Engineer: A phenylalanine sits on a loop beside a leucine-lined patch with an acidic rim. That is the site on our target, a bacterial PIN domain-containing protein.

Target: MVIKELRGKTAGLATMIFIYHLEDHPKYVAATEKLFDGIEHGSCRAVTSILTLIELLIKPKREGNLIAVSDYRDLILTFPNLTVMDVDLRVSDIASDLRARYKIRMPDAIQLATAMTGGAQHFITNDDGLKKVKDINIILLDEFPLP

Starting minibinder: MSEEEREEAYRRAKERFEEKLRAYRGREELSEEEARELLAAGEAVIAAAPDYIPYSFAFRFLRIVSDLFSAGVLDDEETERKLRRYRDRLFARR

Modelled complex:
Amino acid sequence: MVIKELRGKTAGLATMIFIYHLEDHPKYVAATEKLFDGIEHGSCRAVTSILTLIELLIKPKREGNLIAVSDYRDLILTFPNLTVMDVDLRVSDIASDLRARYKIRMPDAIQLATAMTGGAQHFITNDDGLKKVKDINIILLDEFPLP
Amino acid sequence: MSEEEREEAYRRAKERFEEKLRAYRGREELSEEEARELLAAGEAVIAAAPDYIPYSFAFRFLRIVSDLFSAGVLDDEETERKLRRYRDRLFARR
Repeated sequence: MVIKELRGKTAGLATMIFIYHLEDHPKYVAATEKLFDGIEHGSCRAVTSILTLIELLIKPKREGNLIAVSDYRDLILTFPNLTVMDVDLRVSDIASDLRARYKIRMPDAIQLATAMTGGAQHFITNDDGLKKVKDINIILLDEFPLP
Repeated sequence: MSEEEREEAYRRAKERFEEKLRAYRGREELSEEEARELLAAGEAVIAAAPDYIPYSFAFRFLRIVSDLFSAGVLDDEETERKLRRYRDRLFARR
């Protein structure tokens, strides 16, 4: 079950959400499991930038694991109710505005702009420094119910 | 096996897999025996799974197989075999 705030909504996902899930992060994996389960079954929808795929493929490519590269790509691109968005002109315009106003890192600006362009009401991250961004509602993984 | 019995077997396999995953989390190295026990627990989840395998499990199984390939526990042929076992049940429903 996804948290009540996300029900029926669209959430933008930072790359670290995927990484924590793949790595079984001891603190956050329970939250990411609920989140991805909710997305898969349609409790909420999600959007993320193509940057997420770029970042996830680095390690298996560096290690020469071409089978894992193919499977990561297939899993991400076929995940139900998850949209992977290109960095197009609209995303670029919004990202540059966000970076100029908040002095956040470019990957964060692109992910936030992607969420906004994709119609997300919420952006899920573990980076407390992004709470200063007021253009979209920021939800930290620490805000998910934990044992 | 009834549907209820299959669901219970799946829950047990998943819980055992989670238990082993937690036990090995943060370890710098696993012995080959420990690594293959983790793989076997994951394969037990696949064997007990209903008509399809959830994406959340598929991500975790993929990561484990990939890490063990990178650590030299699995060769190319074993890696492909392990990953093929879930693909037909996951991607076929798409």

Analyst: All structures here are modelled, and effects on binding are predicted from them, not measured. Mutations are in the binder; the residues they contact are the target's.

Engineer: Binder Phe59 touches target His21, Leu22, Leu75, Ile76 and Phe79, while Asp76 grazes Ile67. Is predicted binding better after F59M/D76R, or not?

Analyst: Better, yes, making this the current lead. Met59 trades target Ile76 for Phe36, and Arg76 hydrogen-bonds to the Gly64 backbone. Flexible methionine may fit the patch better, but either mutation could be responsible.

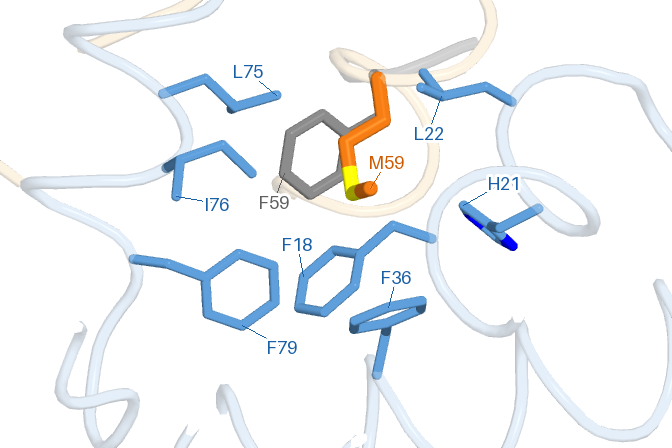
F59M, old side chain gray and new orange, with target His21, Leu22, Phe36 and Phe79 in blue. Dashes in these pictures mark polar contacts in a single prediction; the text counts only contacts that most of the models share.

Engineer: Binder Arg25 pairs with Asp24 and touches Pro26; Leu62 rests against Asp71 and Tyr72. Does R25H/L62E lose or gain affinity?

Analyst: Neither, as predicted, so the lead stays. His25 keeps only Pro26, and Glu62 touches Leu75 but crowds Asp71 with like charge. A regained salt bridge from binder Lys14 to Glu33 may compensate.

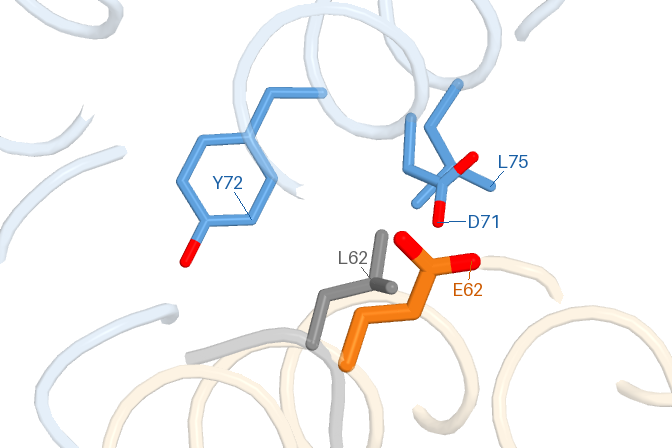
L62E with target Asp71, Tyr72 and Leu75.

Engineer: Binder Arg87 forms salt bridges with Asp71 and Asp74. Is binding worse or better with R25L/R87T?

Analyst: Far worse, by prediction. Leu25 merely touches Asp24, and Thr87 has no stable partner. The previous variant tolerates losing Arg25, which points toward Arg87's charge.

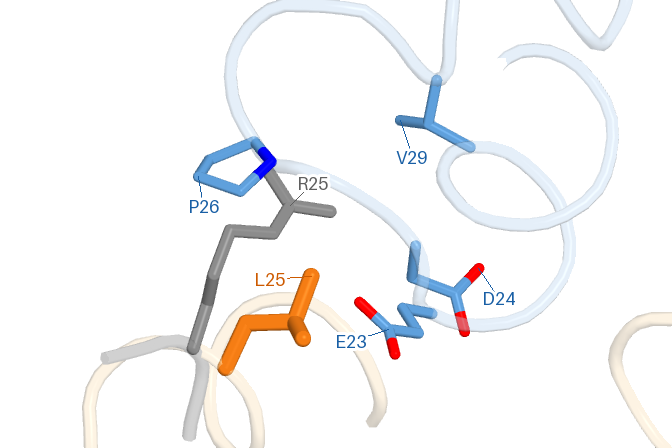
R25L with target Asp24 and Pro26.

Engineer: Binder Ser56 bonds to His21 and Asp37, Arg60 pairs with Asp24 and Glu33, and Arg63 with Glu23. Does S56E/R60K/R63M improve binding?

Analyst: No, it's predicted to be far worse, with no reliable placement of the binder. Adding an acid and removing a positive charge probably suits this acidic rim poorly.

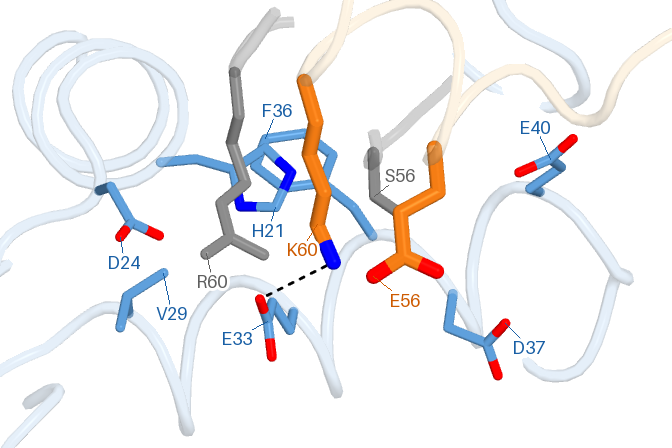
S56E/R60K with target His21, Asp24, Glu33 and Asp37.

Engineer: Binder Phe69 lies against Glu63 and Asn65, and Thr79 brushes Asn65. Does F69Y/T79Q lose or gain affinity?

Analyst: It gains greatly in predicted affinity and becomes the current lead. Tyr69 stays against Asn65, and Gln79 hydrogen-bonds to it. Glutamine's longer reach may help, though the mutations aren't separated.

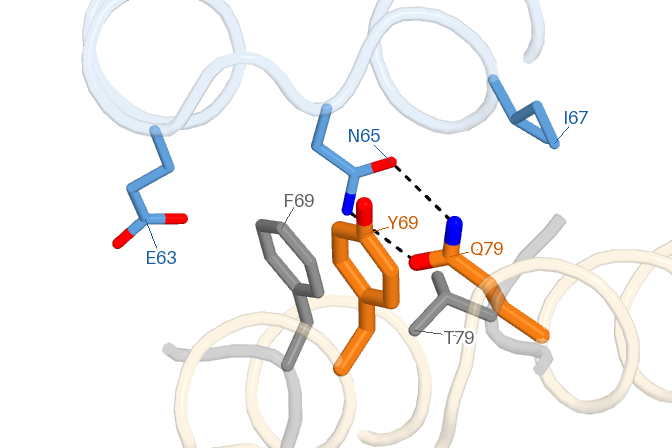
F69Y/T79Q with target Glu63, Asn65 and Ile67.

Engineer: Binder Tyr55 nestles among Glu40, Leu75, Thr78, Phe79 and Pro80, hydrogen-bonding to Thr78. Ser66 bonds to Asn65, and Glu80 touches Ile67. Worse or better with Y55A/S66N/E80K?

Analyst: Far worse in the model. Ala55 retains only Phe79 and its backbone bond to Glu40. Asn66 adds Ala68 and Asp71, and Lys80 still touches Ile67. Losing the ring's broad packing is the likeliest cause.

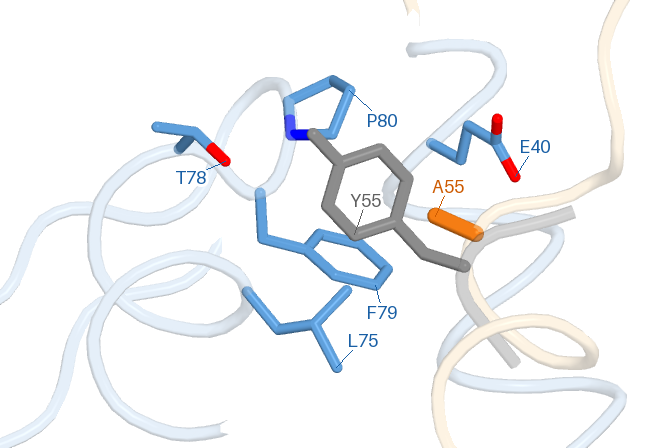
Y55A with target Glu40, Thr78, Phe79 and Pro80.

Engineer: Binder Tyr52 hydrogen-bonds to His41, and Ile53 skims Glu40. Is binding better after Y52M/I53N?

Analyst: No, it's predicted to be worse. Both new residues only graze those partners. Methionine has no hydroxyl, so the lost His41 bond may be the cost.

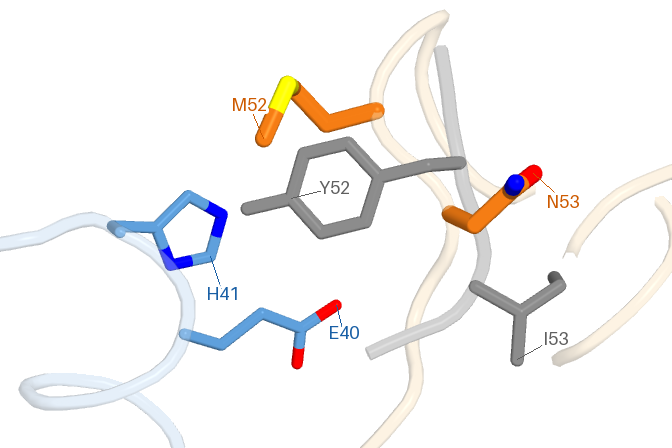
Y52M/I53N with target Glu40 and His41, the old binder laid onto the new pose.

Engineer: Binder Glu18 sits near acidic Asp24 and Glu33, Gln79 bonds to Asn65, and Tyr86 to Asp71. Does E18D/Q79F/Y86P lose or gain affinity?

Analyst: It loses predicted affinity. Asp18 stays near Glu33, the new phenylalanine leans on Asn65 and Ile67, and Pro86 loses contact. Both hydrogen bonds go, and proline may also distort the binder's fourth helix.

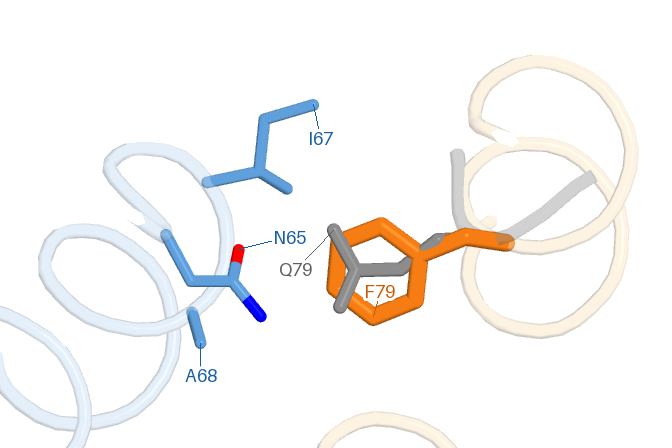
Q79F with target Asn65, Ile67 and Ala68.

Engineer: Y55E/R63Q/R94Q replaces the tyrosine at target Phe79, the arginine paired with Glu23, and another that hardly reaches Thr78. Worse or better?

Analyst: Computed binding is far worse. Glu55 still bonds to Thr78 but loses Leu75, and Gln63 swaps its salt bridge for a hydrogen bond to Tyr72. An acid probably substitutes poorly for a ring on this nonpolar patch.

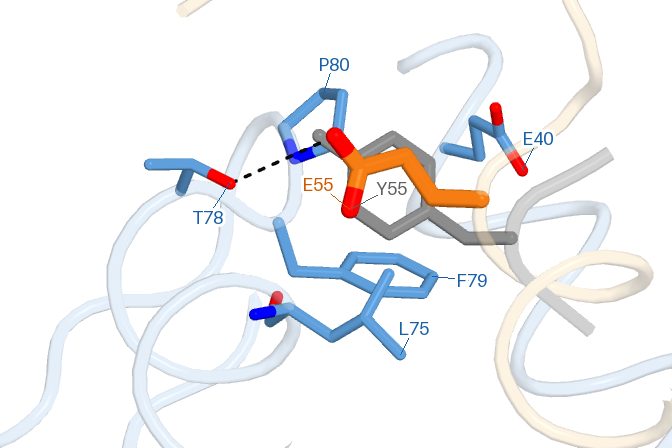
Y55E with target Leu75, Thr78 and Phe79.

Engineer: Binder Arg63 also touches Leu22, Tyr69 meets Asn65, and Ser70 bonds to Glu63. Is binding better after R63M/Y69W/S70P?

Analyst: No, the prediction is far worse. Met63 contacts Leu22 and Tyr72 without a salt bridge, Trp69 has no lasting contact, and Pro70 only brushes Glu63. Lost polar bonds and a proline in the helix could both contribute.

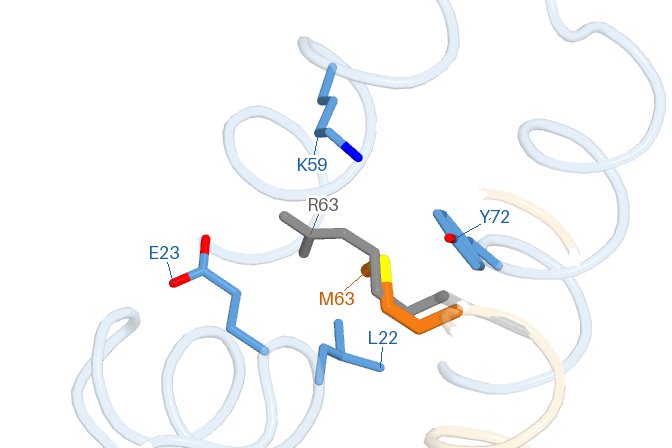
R63M with target Leu22, Glu23 and Tyr72.

Engineer: Binder Ile53 hardly meets Glu40, while Arg60 lies on His21 and Val29 and bridges Asp24 and Glu33. Does I53H/R60S lose or gain affinity?

Analyst: It loses heavily in the prediction, and no dependable complex emerges. Serine lacks arginine's reach and charge, which suggests those bridges help position the binder.

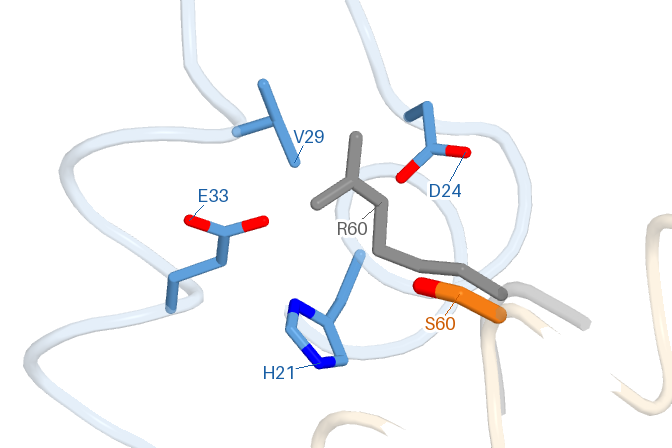
R60S with target His21, Asp24, Val29 and Glu33.

Engineer: Binder Tyr55 and Met59 share target Phe79, and Arg94 skims Thr78. Is binding worse or better with Y55I/M59V/R94W?

Analyst: Far worse as modelled, with the pose too uncertain to read contacts. Shorter, branched side chains may fill the patch poorly and favor the helix less.

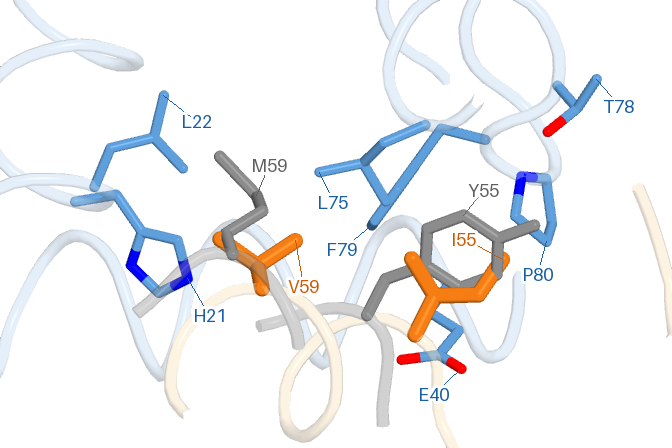
Y55I/M59V with target His21, Leu22, Leu75 and Phe79.

Engineer: Binder Lys14 pairs with Glu33, Tyr52 bonds to His41, and Phe61 has no regular target partner. Does K14R/Y52L/F61L improve binding?

Analyst: No, expected binding is far worse. Arg14 keeps the bridge, but Leu52 loses His41, and binder Tyr86 loses its Asp71 bond. Leu61, still off the interface, might disturb the binder's own packing.

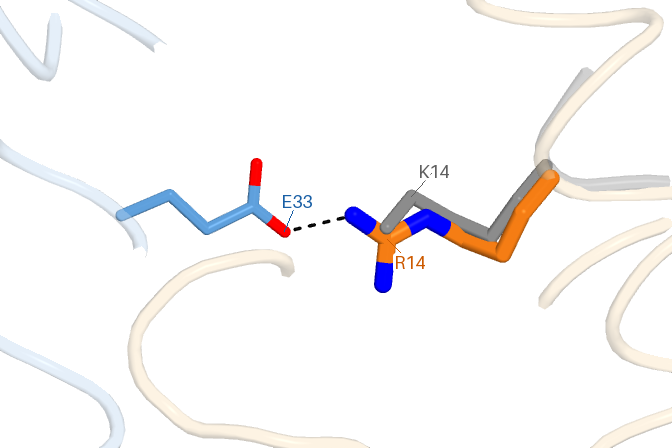
K14R with target Glu33.

Engineer: Binder Glu18 is near Asp24 and Glu33, Leu30 is off the interface, and Tyr86 bonds to Asp71. Does E18D/L30V/Y86K lose or gain affinity?

Analyst: It gains predicted affinity and becomes the current lead. Lys86 forms a salt bridge with Asp71, Asp18 clears Asp24, and Val30 stays out of contact. The new charge pair is a plausible cause, though reduced repulsion may help.

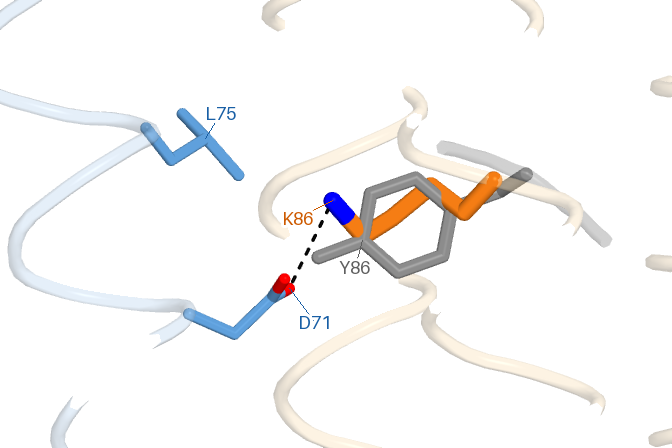
Y86K with target Asp71 and Leu75.

Engineer: Binder Arg84 and Arg89 have no stable target contacts. Worse or better with R84S/R89A?

Analyst: Worse, by prediction. Neither replacement engages the target, so direct contacts don't explain it. Reduced positive charge might matter.

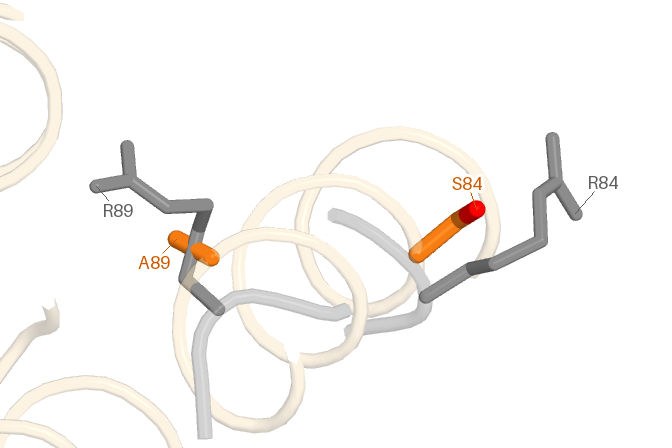
R84S/R89A, with no target residue close enough to draw.

Engineer: Binder Glu43, like Arg84, is off the interface. Is binding better after E43R/R84S?

Analyst: No, it's computed to be far worse, without a trustworthy pose. Contacts offer no explanation; the charge reversal may unsettle the binder's fold.

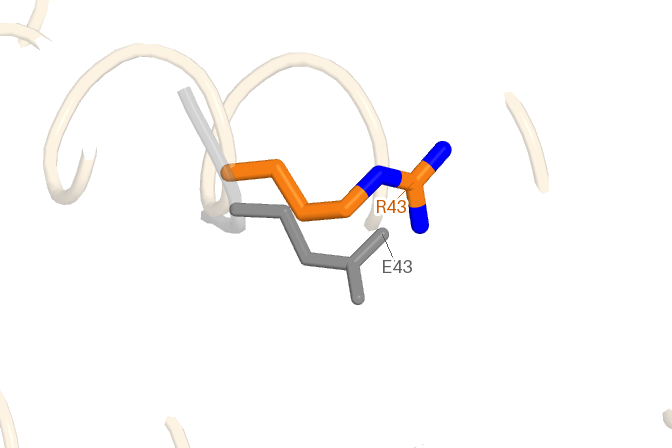
E43R, with no target residue close enough to draw.

Engineer: Y55D/L62I changes the tyrosine bonded to target Thr78 and the leucine against Asp71 and Tyr72. Does this variant lose or gain affinity?

Analyst: Predicted affinity falls sharply. Ile62 keeps both partners, while Asp55 loses Thr78 and Pro80 and puts negative charge beside Glu40, making it the likelier cause.

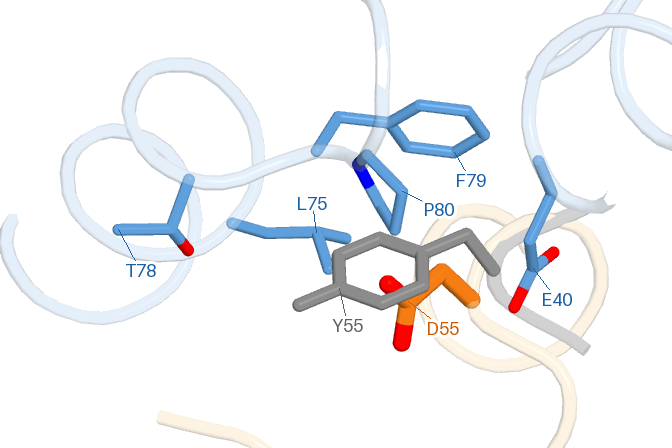
Y55D with target Glu40, Thr78 and Pro80.

Engineer: Which design is best overall?

Analyst: The one carrying E18D/L30V/F59M/F69Y/D76R/T79Q/Y86K, predicted to bind far better than the start, with a confidently modelled interface.

Final sequence: MSEEEREEAYRRAKERFDEKLRAYRGREEVSEEEARELLAAGEAVIAAAPDYIPYSFAMRFLRIVSDLYSAGVLDREEQERKLRRKRDRLFARR

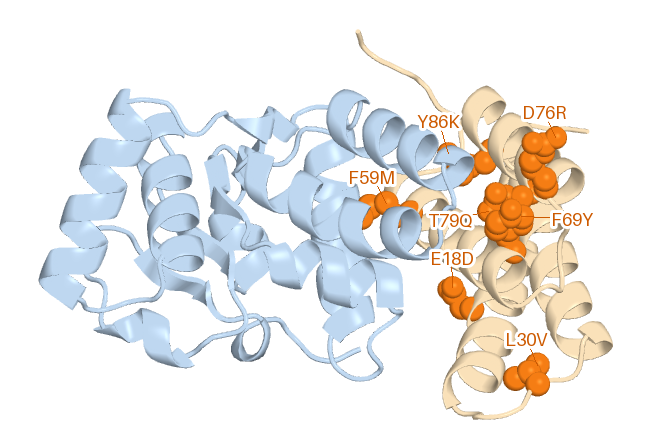
The final complex, target pale blue and binder pale orange, with changed side chains as orange spheres.

Engineer: What does this target want from a binder?

Analyst: The predictions favor a third helix that covers the nonpolar patch with aromatic Tyr55 and flexible Met59. Around it they favor long, positive side chains facing target acids: Arg60 at Asp24 and Glu33, Arg63 at Glu23, and Lys86 and Arg87 at Asp71. At the edges they favor hydrogen bonds, from Tyr52 to target His41 and from Gln79 to target Asn65, with Tyr69 alongside.

They disfavor small, branched or acidic residues at binder position 55, prolines in the contacting helices, and removing most of these arginines. Even changes away from the interface can be costly. Because every variant combines mutations, each residue's share remains an inference.